The starting design is a 64-residue helical minibinder that rests its second and third helices against the target, a redox-active protein. Every structure and outcome here is a computed prediction, and no binding has been measured.

Target sequence: MDEQKNFDNILTRAYKRMHRYTCGEASLQALLELWDLPYDANSWATAGYLGAIGSGTTTCGLLIGSTIGIGLQCGRNSKGIPEENDDEREKAIQAVNELYTEFLTKFGSTDCKILNKVDFRKGEEISEWMIQKGWKQTCDIFLNYTMRKCLAMAKDGKI

Starting design: MDLYDKLLKEFEEFEKNYSLSSLREFAKKVEEMLDGSDDPEDIKNLLRFIIFKKAFRFFYEQEN

Computed backbone of the complex, before any changes:
């Protein structure tokens, strides 16, 4: 099926981007490709978000990138500011609430430190996570989950 | 030479002499250098993030 093969290719690129660059960029850029949104400066919208990991508490970057992608898709026909488009804004809010709530229910948290069981302010915890390839049991699973959920919501007319 | 330049040199040595066992030693050396610094804690956390992100990108490329 051409759509399934396209999604698989998009997901494959997202995995590589997540590990070479940032999680937020990975999920955002995957949605730009999935929904044929402008692949321009928007692809950088989450480039700095990974820096929040140094605070010791931060929402998973894959959720943040997904939030932005959903907003761009729901607002794709918006003329920007000023804009009164409450239906499309409400649609984006409801889609993000569903994604965030279901992610929280499935994985028990949205916090990167809790999800990975690694304090990324402690180099020895980081290195052990790397040696054990911890991302394969966490971030890779979260990327797959969030991208499939976004795809499903779009097919259901919720995005 | 500031702390970042010293950390970057340590990463470059890890990169040249890469092995799984050397990753653990690299992490230990980085933390010793950060612990020994009088820089503000938020600056040290930023430097830790930058250096370990470089290490992760390299490690991922070697192991995948």

From binder helix 2, Leu23 lies against target Ser127, Met130 and Ile131, Arg24 forms a salt bridge with target Glu128, and Glu31 hydrogen-bonds to the backbone of target Gly123. Helix 3 presents an aromatic face of Phe49, Phe52, Phe56, Phe59 and Tyr60 to a largely hydrophobic surface running from target Leu50 to Trp135. Binder Arg48, Lys53, Glu61 and Glu63 add polar contacts. Each trial applies one or more swaps to the incumbent, the best design so far, and is judged against it.

## Trial 1: Position 59

Swapping Phe59 to Leu gives a design predicted to bind worse. The phenylalanine touches target Met130 and Trp135, while leucine reaches only Met130, and binder Tyr60 also loses Trp135. Reduced cover of that tryptophan is the likely cost.

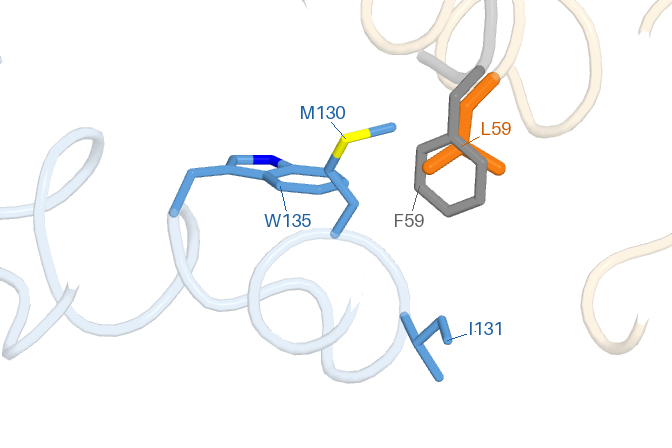
Phe59 to Leu, with the old side chain in gray, the new one in orange, and target Met130, Ile131 and Trp135 in blue. The close-ups each come from a single predicted structure, whose polar contacts are dashed; some don't hold up in repeat predictions, and the text doesn't count them.

## Trial 2: Position 53

With Lys53 to Leu, the design is predicted to bind far worse. The lysine lies along target Tyr21 and Leu50 and hydrogen-bonds to the Tyr21 backbone. A leucine side chain cannot make that bond, but the variant has no reliable placement on the target, so the cause is uncertain.

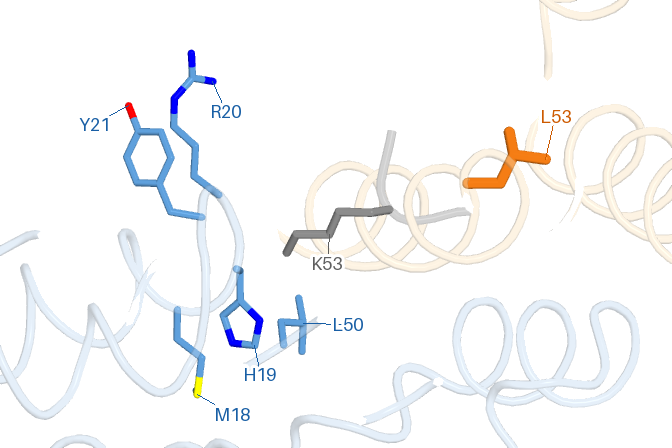
Lys53 to Leu, overlaid on the incumbent's pose near target Met18, Tyr21 and Leu50.

## Trial 3: Position 60

The Tyr60 to Glu variant is predicted to bind worse. Tyrosine meets target His19 and Trp135, whereas glutamate keeps only His19. A carboxylate probably makes a poor partner for the tryptophan's nonpolar surface.

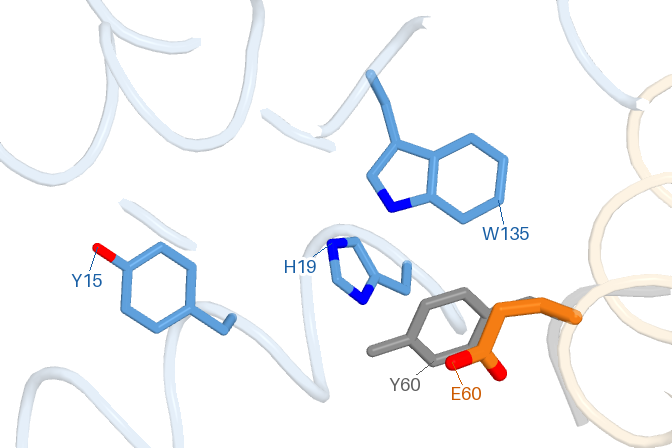
Tyr60 to Glu beside target Tyr15, His19 and Trp135.

## Trial 4: Position 31

Glu31 to Lys reverses a charge on helix 2, and the result is predicted to bind worse. Glutamate accepts a hydrogen bond from the backbone of target Gly123. Lysine cannot act as that acceptor and finds no lasting contact in its place.

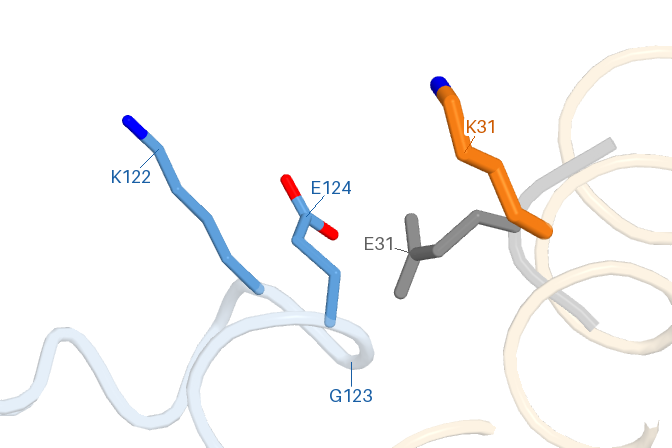
Glu31 to Lys beside target Lys122, Gly123 and Glu124.

## Trial 5: Positions 31 and 49

Together, Glu31 to Arg and Phe49 to His yield a design predicted to bind worse. Arginine trades the bond to target Gly123 for a salt bridge with Glu124. Histidine leaves target Leu50 and Ile53 for Gly54 and Phe120. New contacts elsewhere, including a bond from binder Lys53 to the target Met18 backbone, apparently do not compensate, and neither swap can be blamed alone.

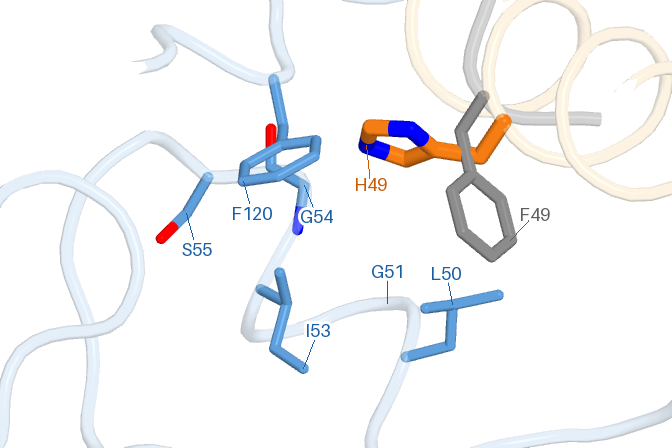
Phe49 to His among target Leu50, Ile53, Gly54 and Phe120.

## Trial 6: Position 49

After Phe49 to Ala, the design is predicted to bind better. The ring touches target Leu50 and Ile53, while alanine retains only Ile53, so the contacts do not explain the gain. Possibly a less bulky residue lets helix 3 settle more easily. The Ala49 design becomes the incumbent.

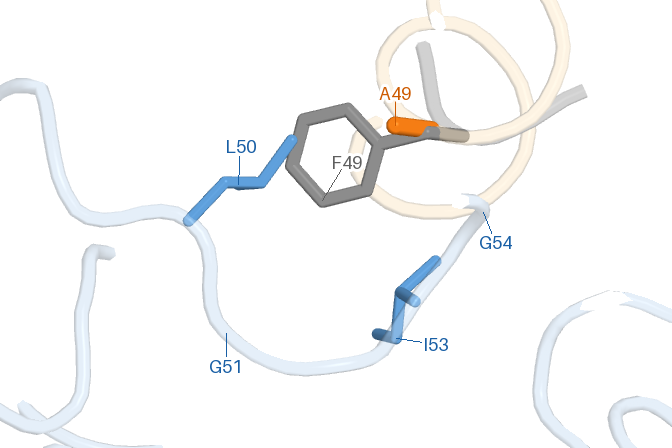
Phe49 to Ala near target Leu50, Gly51, Ile53 and Gly54.

## Trial 7: Positions 49 and 57

A variant combining Ala49 to His with Arg57 to Pro is predicted to bind far worse. In the incumbent, Ala49 touches target Ile53 and Arg57 lies against target Arg20, but the variant cannot be placed with confidence. Proline lacks the backbone NH a helix needs and may disrupt helix 3, though histidine could also contribute.

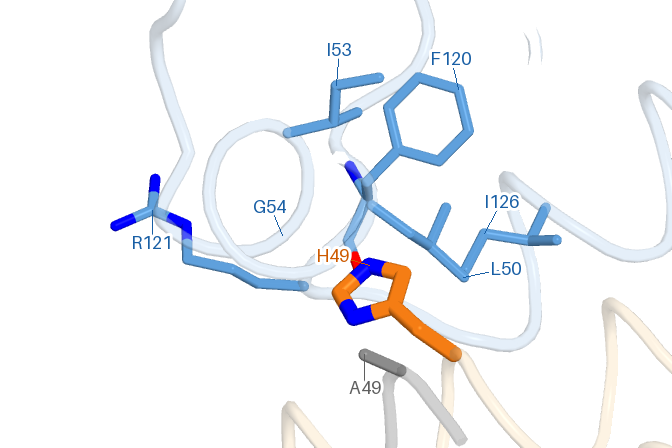
Ala49 to His near target Leu50, Ile53, Gly54 and Phe120.

## Trial 8: Positions 56 and 57

Phe56 to Trp with Arg57 to Tyr leaves predicted binding about the same. Tryptophan keeps target Trp129, Met130 and Trp135, reaches Ile53 and hydrogen-bonds to His19. Tyrosine meets target His19 and Arg20 without arginine's like charge. Binder Tyr60 and Glu63, however, lose their hold on target Trp135 and Lys133 respectively, so gains and losses may cancel. Neither swap is kept.

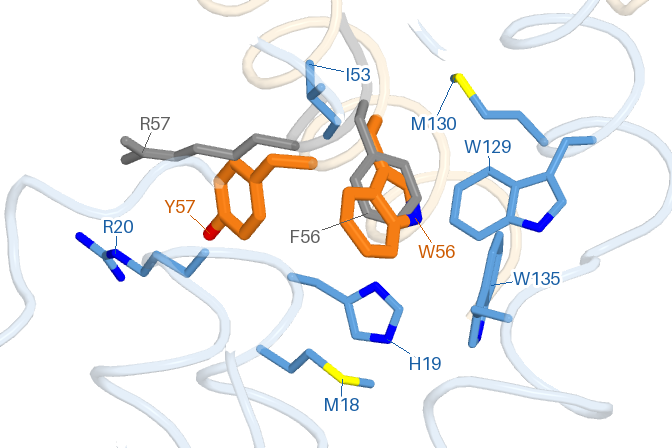
Phe56 to Trp and Arg57 to Tyr among target His19, Arg20, Trp129, Met130 and Trp135.

## Trial 9: Positions 49 and 61

The design carrying Ala49 to Met and Glu61 to Lys is predicted to bind about as well as the incumbent. Methionine gives up target Ile53 and only grazes Gly51, while lysine loses the salt bridge to target Arg20. That bridge seems dispensable, unless the swaps offset each other. The incumbent stands.

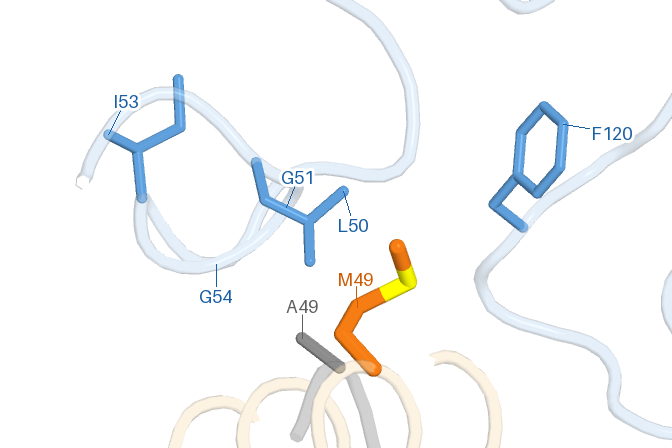
Ala49 to Met near target Leu50, Gly51 and Ile53.

## Trial 10: Position 52

Changing Phe52 to Val produces a design predicted to bind far worse. The ring lies over target Gly123 and Ile126, while valine keeps Ile126 and touches Ile53 instead of Gly123. Glycine leaves room for a broad side chain to approach the backbone, and valine is probably too short to fill it. Its low helix propensity may add to the cost.

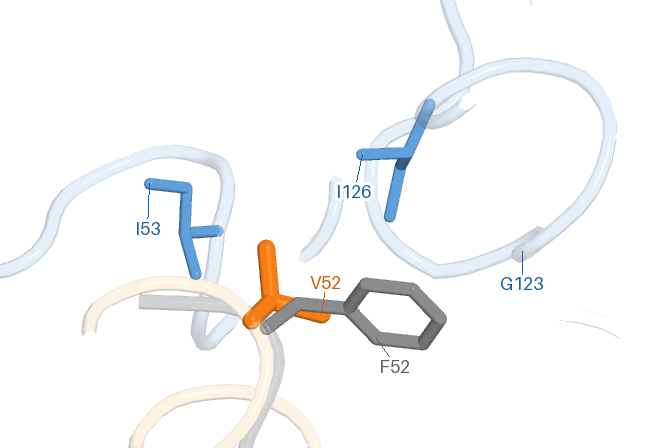
Phe52 to Val beside target Ile53, Gly123 and Ile126.

## Trial 11: Positions 20 and 60

With Leu20 to Pro and Tyr60 to Thr, the design is predicted to bind better. Leu20, in a binder loop, only brushes target Ile131, and proline makes no persistent contact. Threonine keeps both target His19 and Trp135, unlike the earlier glutamate. Binder Glu63 also exchanges its backbone bond to target Lys133 for a salt bridge. Proline may stiffen the loop, or threonine may fit more easily, but their effects cannot be separated. Both join Ala49 in the new incumbent.

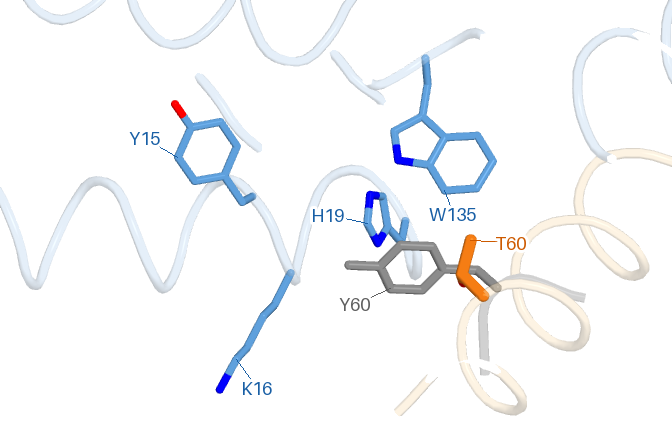
Tyr60 to Thr beside target Tyr15, Lys16, His19 and Trp135.

## Trial 12: Position 57

The Arg57 to Asp variant is predicted to bind worse. Arginine rests against target Arg20 despite their shared charge. Aspartate removes the repulsion but forms no salt bridge, touching target His19 instead. Its short reach and weak preference for helices may outweigh the more suitable charge.

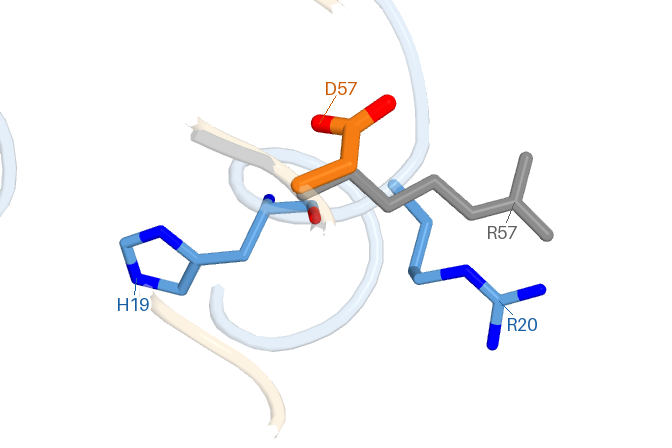
Arg57 to Asp beside target His19 and Arg20.

## Trial 13: Positions 49 and 56

Pairing Ala49 to Phe with Phe56 to Met gives a design predicted to bind far worse. Ala49 now touches target Leu50, and phenylalanine adds Ile53 and Phe120. Methionine retains target His19, Trp129, Met130 and Trp135. Elsewhere, binder Leu23 slips off target Ser127, and binder Lys53 no longer lies against target Tyr21. Trial 6 suggests that Phe49 bears some of the cost, and flexible methionine may also fill an aromatic pocket less well than a ring.

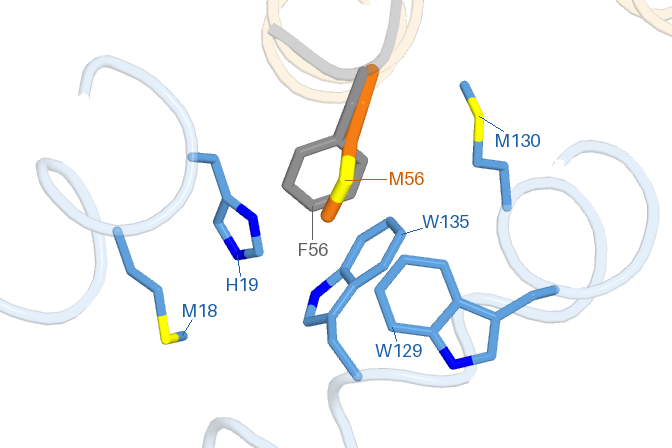
Phe56 to Met among target His19, Trp129, Met130 and Trp135.

## Trial 14: Position 62

Predicted binding is essentially unchanged by Gln62 to Ala. Neither side chain engages the target steadily from this spot near the end of helix 3, and the incumbent keeps glutamine.

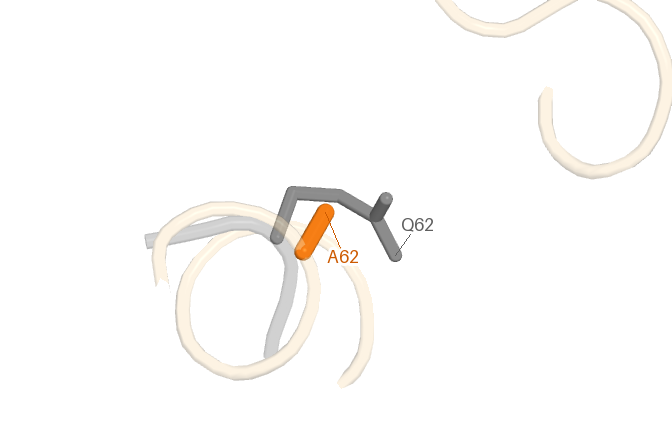
Gln62 to Ala, with no target residue close enough to show.

## Trial 15: Positions 56 and 59

When Phe56 to Val accompanies Phe59 to Thr, the design is predicted to bind far worse. Valine loses target His19, Trp129 and Trp135, keeping only Met130. Threonine also loses target Trp135 and scarcely reaches Met130. These short, branched side chains probably leave much of the hydrophobic patch uncovered.

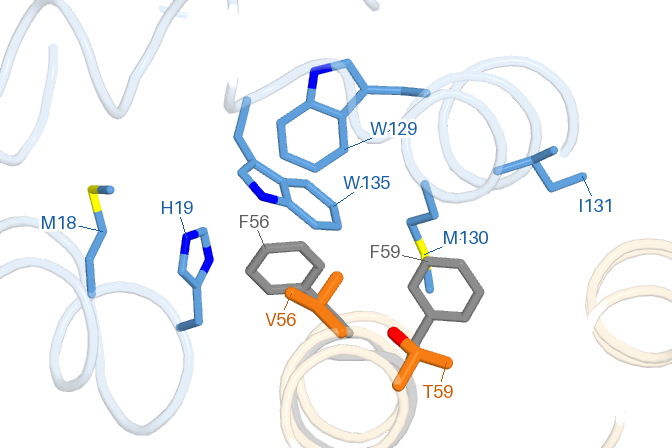
Phe56 to Val and Phe59 to Thr near target His19, Trp129, Met130 and Trp135.

## Trial 16: Position 53

Lys53 to Leu, applied to the current incumbent, gives a design predicted to bind about equally well. Leucine keeps target Leu50 but loses the Tyr21 contact and the backbone bonds to Met18 and Tyr21. Binder Glu63 also loses its salt bridge to target Lys133. The contacts do not explain the contrast with trial 2, though the swaps adopted since may make the interface more tolerant. Lys53 stays.

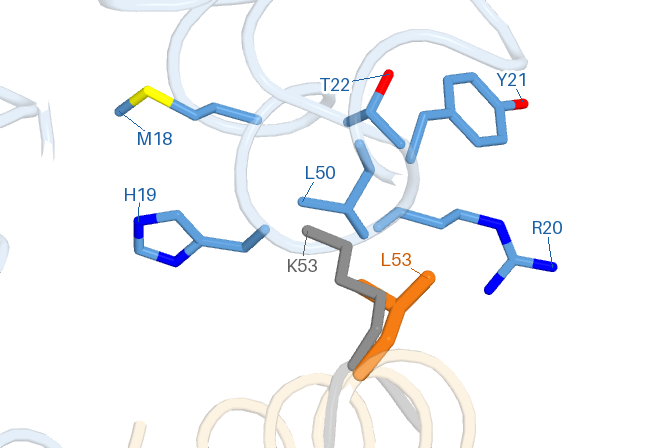
Lys53 to Leu near target Met18, Tyr21 and Leu50.

## Trial 17: Position 31

With Glu31 to Asn, the design is predicted to bind worse. Asparagine still touches target Gly123 but makes no hydrogen bond to its backbone. Together with the lysine result, this suggests that the site favors glutamate's reach and charged acceptor group.

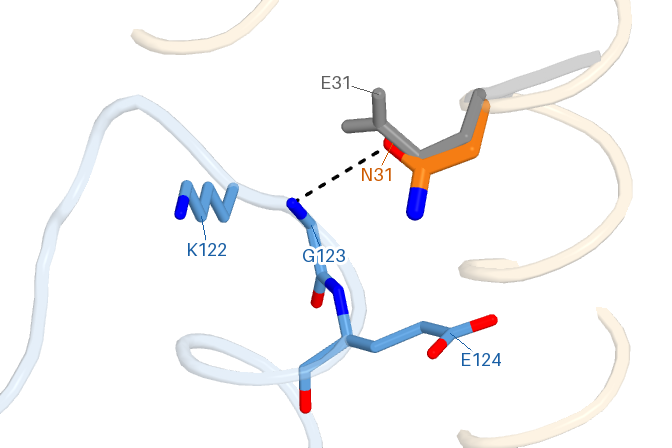
Glu31 to Asn beside target Lys122, Gly123 and Glu124.

## Trial 18: Positions 31 and 63

The variant with Glu31 to Lys and Glu63 to Lys is predicted to bind far worse. It removes the carboxylates that engage the target's Gly123 backbone and Lys133, and no dependable pose emerges. The first swap is already costly alone in trial 4, and the second may add repulsion from target Lys133.

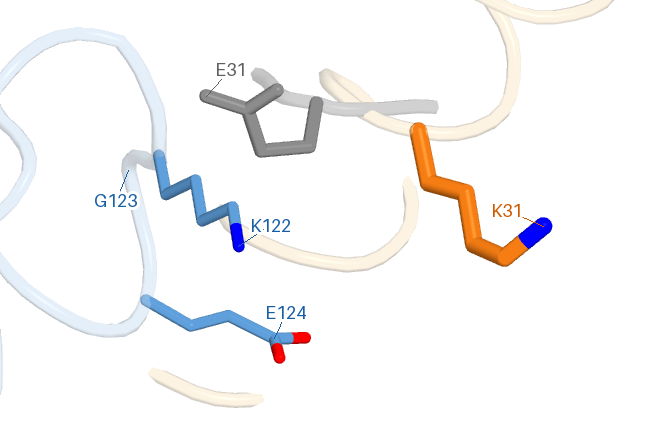
Glu31 to Lys, overlaid on the incumbent's pose near target Lys122, Gly123 and Glu124.

## Trial 19: Position 46

Leu46 to Tyr makes little difference to predicted binding. Leucine on helix 3 just skims target Gly51, and tyrosine finds no stable partner, which suggests a peripheral position. The swap is not kept.

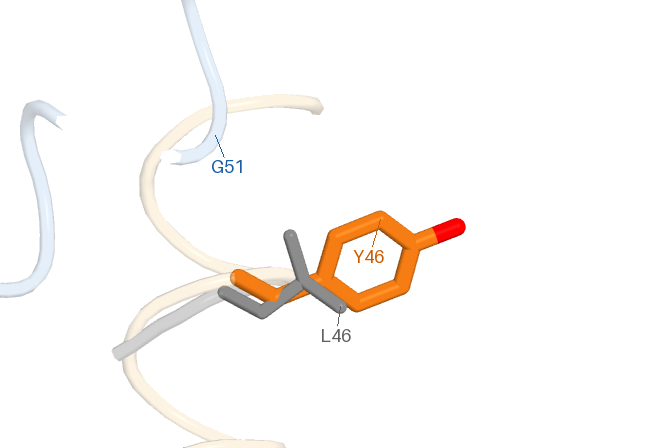
Leu46 to Tyr near target Gly51.

## The final design and what the target favors

The best design overall comes from trial 11. It carries Leu20 to Pro, Phe49 to Ala and Tyr60 to Thr, has a confidently modelled interface, and is predicted to bind better than the start.

Final design: MDLYDKLLKEFEEFEKNYSPSSLREFAKKVEEMLDGSDDPEDIKNLLRAIIFKKAFRFFTEQEN

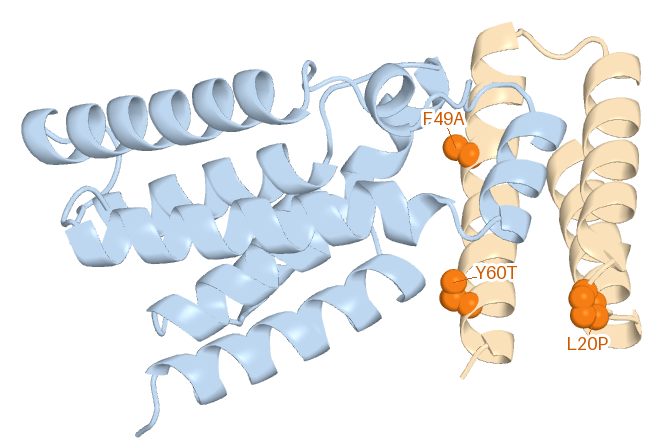
The final complex, with the target in pale blue, the binder in pale orange, and side chains that differ from the start as orange spheres.

The predictions favor aromatic side chains at binder position 52, over target Gly123 and Ile126, and at positions 56 and 59, against target Met130 and Trp135. They also favor glutamate at binder position 31, bonded to the target Gly123 backbone. Binder Leu23, Arg24 and Arg48 contact the target in both the starting and final designs but remain untested.

Larger is not always favored: alanine outperforms phenylalanine at binder position 49, and threonine serves at 60, at least alongside Pro20. Lysine is the safer choice at 53, where tolerance of leucine depends on the rest of the binder, while 46 and 62 appear open to change. The predictions argue against shrinking the rings at 52, 56 and 59, putting a positive charge at 31, using aspartate at 57 or glutamate at 60, and probably placing proline within helix 3.